Side-Chain Variation in a Nanobody Against Microbulbifer AlpA

The target is the prophage CP4-57 regulatory protein (AlpA) from Microbulbifer: MHTDSTPSRAIEPEALYRASECARFFSIGLSTWWHWTKSAKAPKGIKLSPKVTVWEGSKLLELKQELIAEAMNGEA

The starting binder is a nanobody: QLQLVESGGGLVQAGGSLRLSCTASGSTFLMGWFRQGPGKEREFVAYILFLLGRTYYADSVKGRFTISRDNAKNTLYLQMNSLKSEDTAVYYCAAKDIYSPEEYVWGKGTRVTVSS

In silico complex, binder last:
């Protein structure tokens, strides 16, 4: 039995993730994730087909760091 | 090891312009400029976030300074217009890399002197 783990599940930088997985990673709603992509708060996805959009794990990890940096705005 | 090299500092008259450059030797997600004037603490000037291209400026430089980036050359620029004597400082390039995002990596600095 494991009693200790990191709070976040590992995102694999080279893997592809669907919108629901992205929203879950950021602890937001699916509609909020889509709003972020339309308002340039998150990157646009890669369309694998007309109905399938995915995001690279590396971009999710980079977005996380950028959101953290924006929250700290100008702190030295 | 991420390394930053600044250039472009010098002496300029008030009202003049100067462009600073900074070349990074590795991957970053954030690059920016800080400055330290005579007898003052180091202060934030501007930064740019690479994924979405968002920029942020200190109030004291908004409208006068523009931060930009040339991805092909991995080079950050700071265009400084309408320079004032209070802009006199050592300007430091700063960056954060993905592998150590908690700490800035700093360049050696480039001196800007604005004379009246």
């Amino acid at each position: 039995m494991h009693t200790d783990s990191t709070p976040s599940r590992a995102i694999e930088p080279e893997a592809l993730y669907r919108a629901s997985e992205c929203a879950r990673f950021f602890s937001i709603g699916l509609s909020t994730w889509w709003h972020w992509t339309k308002s340039a708060k998150a990157p646009k996805g890669i369309k694998l087909s007309p109905k399938v959009t995915v995001w690279e794990g590396s971009k999710l990890l980079e977005l996380k760091q950028e959101l953290i940096a924006e929250a700290m705005n100008g702190e030295a | 090891q991420l390394q930053l090299v600044e250039s472009g500092g010098g002496l300029v008259q008030a009202g003049g312009s100067l462009r600073l450059s900074c070349t990074a030797s590795g991957s970053t997600f954030l690059m920016g400029w800080f400055r330290q004037g005579p007898g003052k603490e180091r202060e934030f000037v501007a930064y740019i976030l690479f994924l979405l291209g968002r920029t942020y400026y200190a109030d004291s430089v908004k409208g006068r300074f523009t931060i930009s980036r040339d991805n092909a050359k991995n080079t950050l620029y700071l265009q400084m217009n309408s320079l004032k004597s209070e802009d006199t400082a050592v300007y430091y390039c700063a960056a954060k890399d993905i592998y150590s995002p908690e700490e800035y990596v700093w360049g050696k600095g480039t001196r800007v002197t604005v004379s009246s």

Residues are numbered sequentially along each chain, without an antibody scheme. All structures and outcomes here are computed rather than measured, and real binding may differ.

The site combines a target helix rich in glutamate with the loop from A40 to P43. Initially, binder F29, L49 and P101 lie against the helix, L52 meets the loop, and L51 spans both. Binder R54 and Y56 make polar contacts with target E70, while binder Y47 hydrogen-bonds to target N73. Each candidate is built from and compared with the reference, the best design so far.

1. P101S is likely a setback. Binder P101 rests against target Q65, whereas the serine candidate cannot be placed reliably. Losing the rigid, nonpolar ring may loosen this binder loop, and proline stays.

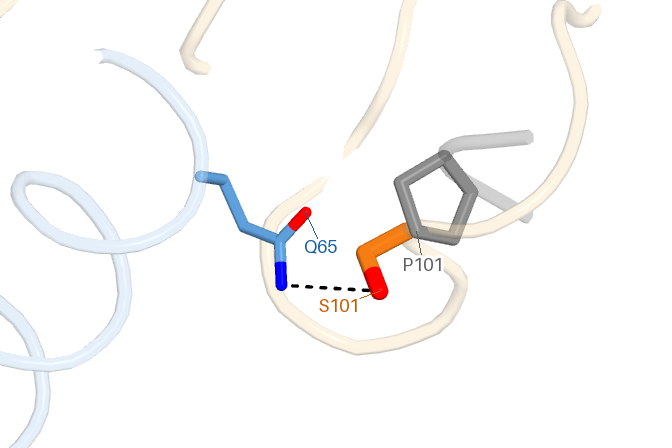
P101S beside target Q65, with the old side chain gray, the new one orange and target residues blue. These views use one predicted model apiece and draw its polar contacts as dashes; the text follows the consensus of the predictions, so the two can differ.

2. The predicted effect of L51Y with L52I is neutral. The pose shifts: binder Y51 meets target S58, K59 and E62, while I52 takes over the patch L51 occupied. New backbone hydrogen bonds to target E62 may offset the lost salt bridge and hydrogen bond to E70. Neither change is kept.

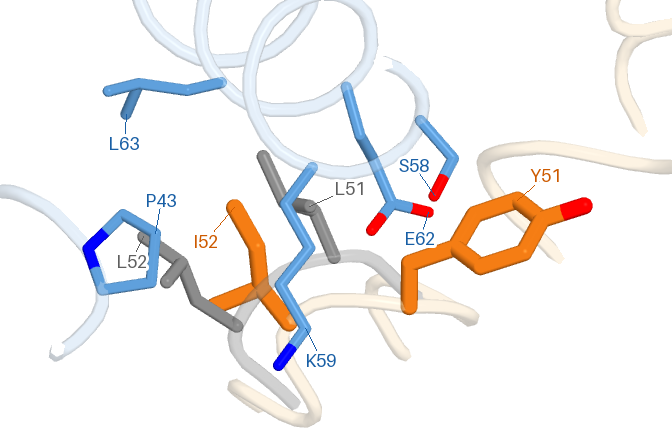
L51Y and L52I near target P43, S58, K59, E62 and L63, with the old binder laid onto the new pose.

3. For F50L with Y104S, predicted binding is lower. Binder F50 bonds through its backbone to target E66, and Y104 only grazes target E75 and A76. The candidate has no dependable pose, and these contacts do not reveal which change is responsible. Both are dropped.

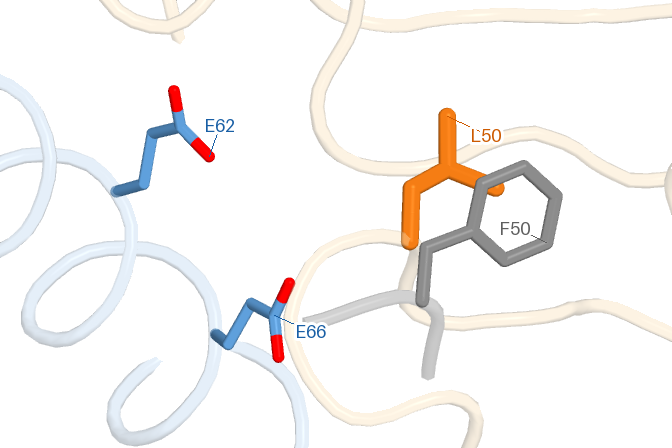
F50L beside target E62 and E66.

4. L52V is likely a large setback. Binder L52 lies against target K41 and A42, and with valine the placement becomes uncertain. The shorter side chain may fail to reach that loop, so leucine remains.

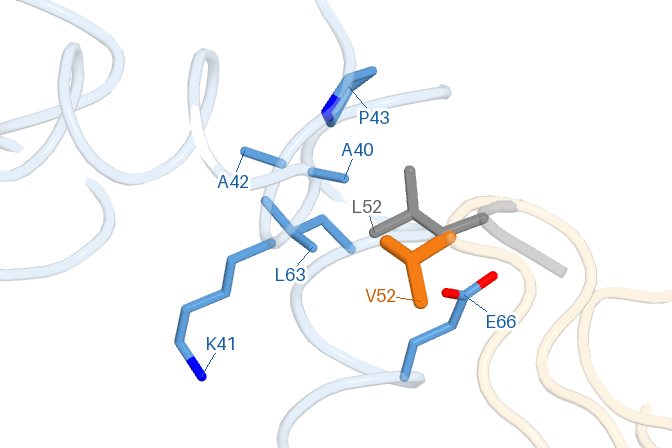
L52V near target A40 to P43, L63 and E66.

5. L51H is predicted to favor binding and gives the new reference. In a shifted pose, binder H51 contacts target S58 and E62, and its backbone hydrogen bond moves from target E66 to E62. Binder R54 and Y56 lose their bonds to target E70. A polar ring plausibly suits these polar neighbors, although the shift obscures the cause.

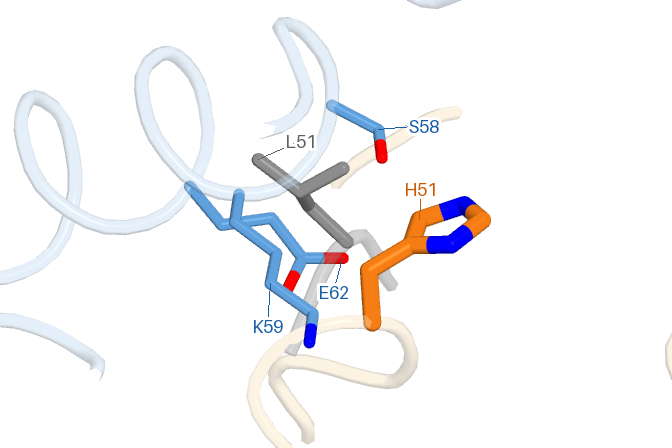
L51H near target S58, K59 and E62, with the old binder laid onto the new pose.

6. For Y56F, expected binding is lower. Binder Y56 now leans on target E66 and hydrogen-bonds to it, whereas phenylalanine makes no lasting contact. The hydroxyl probably anchors the ring in this pose, and the change is dropped.

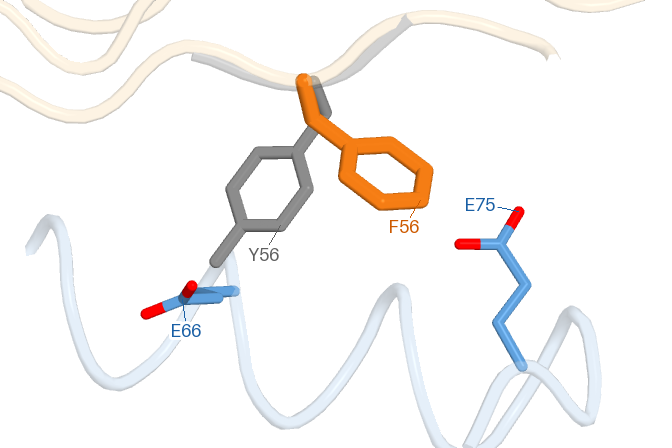
Y56F with target E66 and E75.

7. F29Y with H51L is likely a major setback. In the reference, binder F29 touches target Q65 and H51 touches target S58 and E62, but the candidate yields no trustworthy arrangement. The added hydroxyl, the lost imidazole or both could be responsible, and neither change is kept.

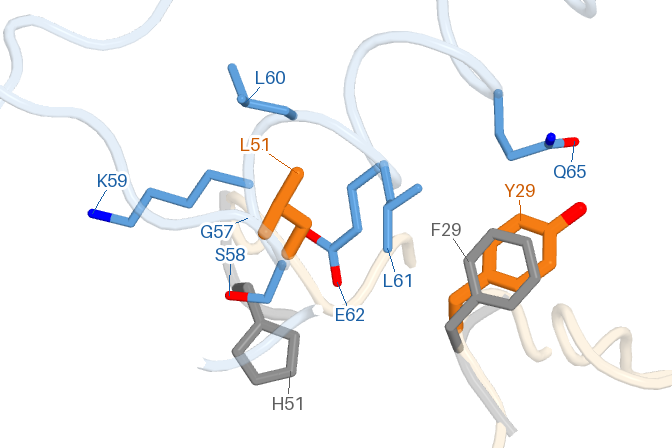
F29Y and H51L near target G57 to E62 and Q65, with the variant laid onto the earlier pose.

8. The computed effect of Y56L is favorable, and it is carried forward. Binder residue 56 gives up its hydrogen bond to target E66 and only brushes N73. The nanobody adopts a different pose, which may matter more than leucine's own slight contact.

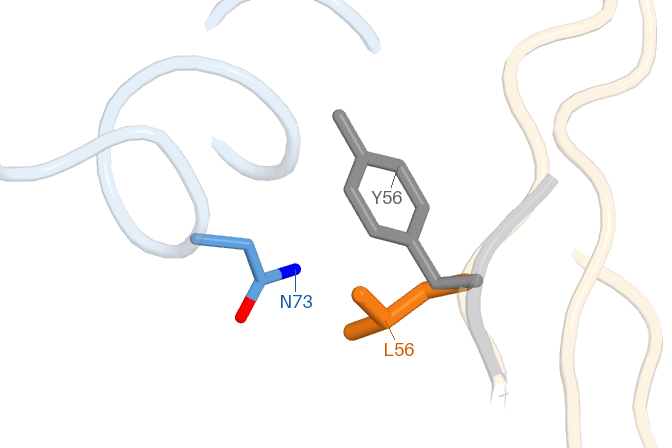
Y56L beside target N73, with the old binder laid onto the new pose.

9. For H51L, predicted binding is far lower. Binder H51 here sits among target K59, E62, L63 and E66 and hydrogen-bonds to E62. A leucine side chain cannot make that bond, perhaps explaining why no reliable pose emerges in this background. Histidine stays.

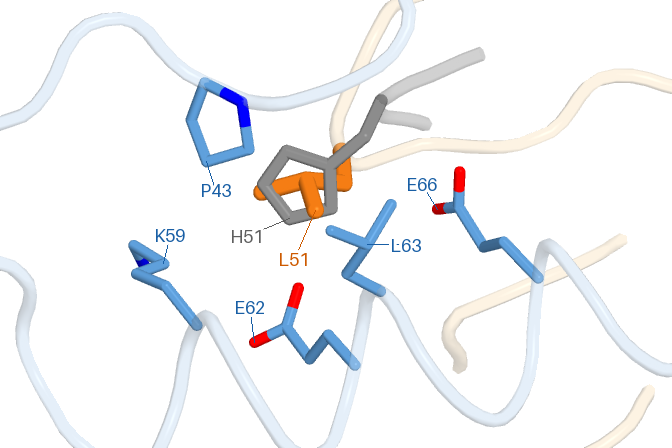
H51L among target P43, K59, E62, L63 and E66.

10. F50V with D97S is likely an improvement, and both enter the reference. Binder residue 50 keeps its backbone bond to target E66, and residue 97 has no stable contact before or after. Removing a negative charge might help against an acidic helix, but the contacts leave the gain unexplained.

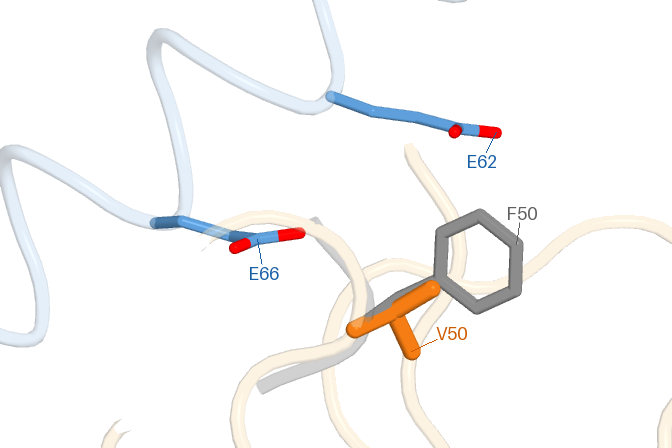
F50V beside target E62 and E66.

11. The predicted effect of L30T with H51L is strongly unfavorable. Binder T30 skims target E66, where L30 had no persistent contact, and residue 51 loses its hydrogen bond to target E62. Binder S27 gains a bond to that glutamate, but P101 leaves target Q65. The pair is discarded.

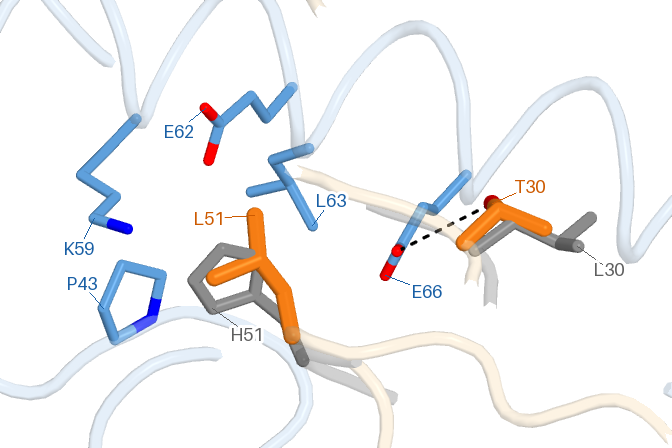
L30T and H51L near target P43, K59, E62, L63 and E66.

12. For F29L with L52Y, expected binding is much lower. Binder F29 covers target E62, Q65 and E66, while L52 nestles among target K41, L63, E66 and L67. The candidate has no credible pose and is set aside. Leucine may cover less of the helix, or tyrosine may crowd its pocket.

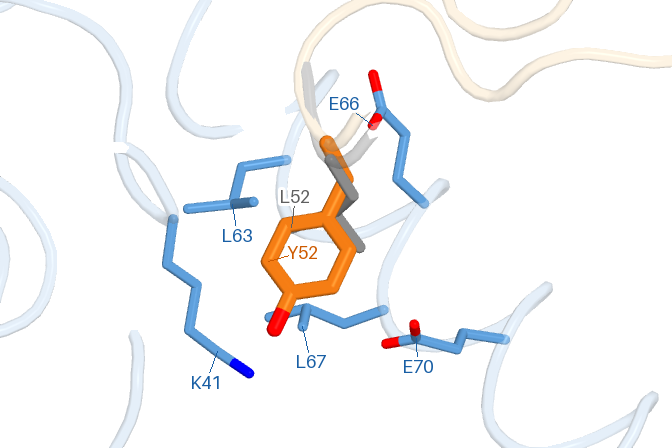
L52Y near target K41, L63, E66, L67 and E70, with the variant laid onto the earlier pose.

13. H51L with S97T is likely to make little difference. Binder residue 51 trades target P43 for L63 and loses its bond to E62, while binder residue 97 still has no consistent contact. The reference stands.

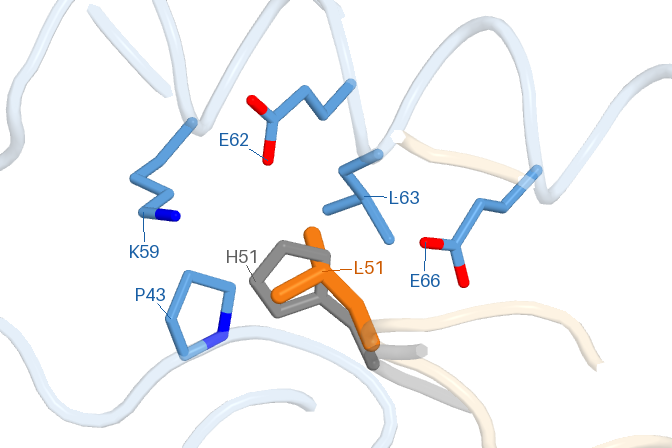
H51L with target P43, K59, E62, L63 and E66.

14. The computed effect of H51L alone is neutral, and histidine is retained. Binder L51 keeps the backbone bond to target E66, and nonpolar contact with target L63 may compensate for the lost bond to E62. The contrast with candidate 9 suggests that tolerance depends on the surrounding sequence. It also implicates L30T, alone or in combination, in the decline of candidate 11.

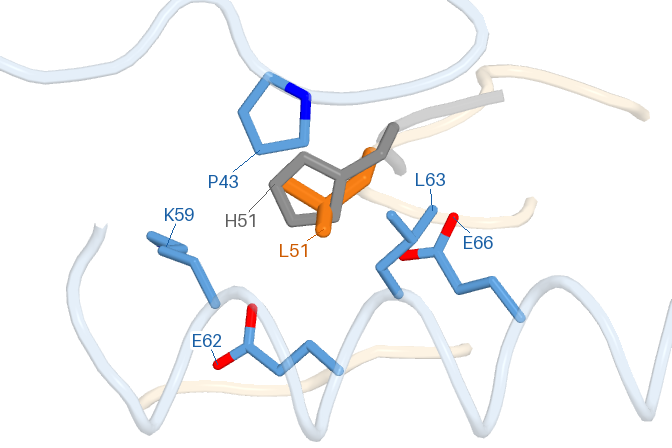
H51L beside target P43, K59, E62, L63 and E66.

15. For S27H, predicted binding is steady. Either side chain only just reaches target K59 and E62, suggesting a peripheral position. Binder F44 and L56 gain contacts with target A76 and G74, respectively, without evident benefit, and serine stays.

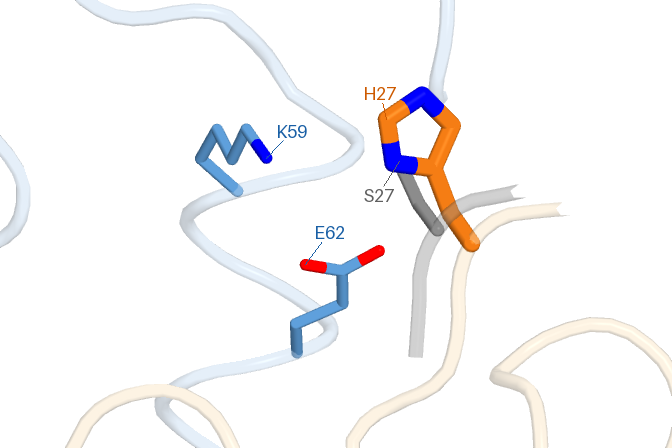
S27H near target K59 and E62.

16. L56Y with Y99F is likely an improvement, and both are adopted. Binder Y56 rests on target N73, where leucine had no settled contact, and F99 lies against target P13, which tyrosine only grazed. Aromatic faces suit both amides and proline rings, so either change could contribute.

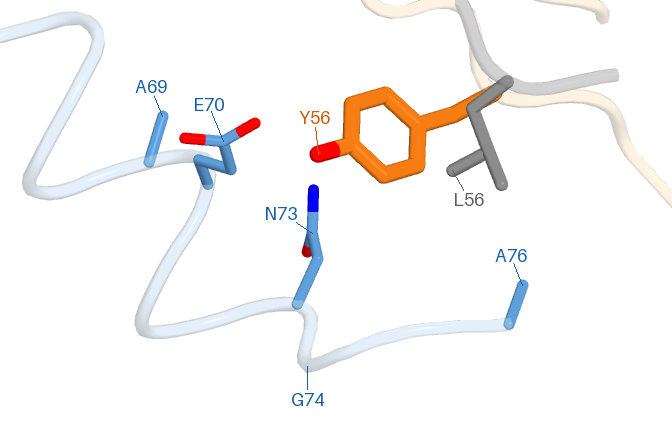
L56Y near target A69, E70, N73, G74 and A76.

The best design overall is candidate 16, which differs from the start by F50V, L51H, D97S and Y99F and is predicted to bind far better: QLQLVESGGGLVQAGGSLRLSCTASGSTFLMGWFRQGPGKEREFVAYILVHLGRTYYADSVKGRFTISRDNAKNTLYLQMNSLKSEDTAVYYCAAKSIFSPEEYVWGKGTRVTVSS

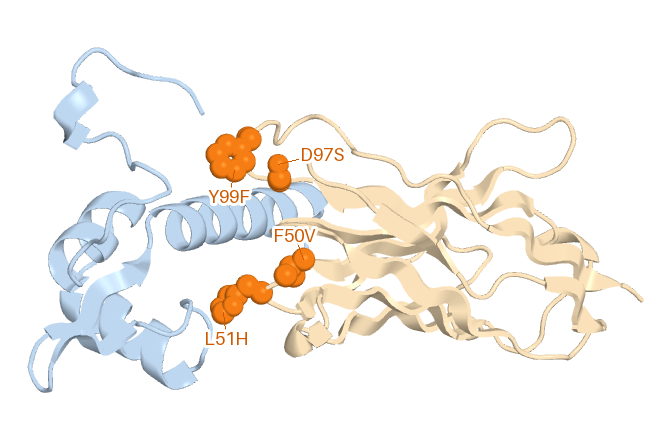
The final complex, with the target pale blue, the binder pale orange and side chains that differ from the start as orange spheres.

The predictions favor a binder that lays nonpolar side chains along the target helix: an aromatic F29 over target E62, Q65 and E66, an aliphatic L49 over target E66, A69 and E70, and a rigid P101 on target Q65. Binder I98 and F99 extend this surface to target P13. At the helix's far end, binder R54 pairs with target E70, while binder Y47 and Y56 meet target N73.

Between the target's helix and loop, the predictions favor leucine at binder position 52 and histidine at 51. Both bond through their backbones to target E66, and the histidine also bonds to the backbone of target A40 to A42. Preferences at binder positions 51 and 56 vary with pose and background, making leucine a less dependable choice at 51. The predictions argue against L52V and P101S, and against Y56F where the tyrosine has a hydrogen-bond partner. Less certainly, since they come only in pairs, they disfavor L30T, L52Y, replacements of F29, and F50L with Y104S.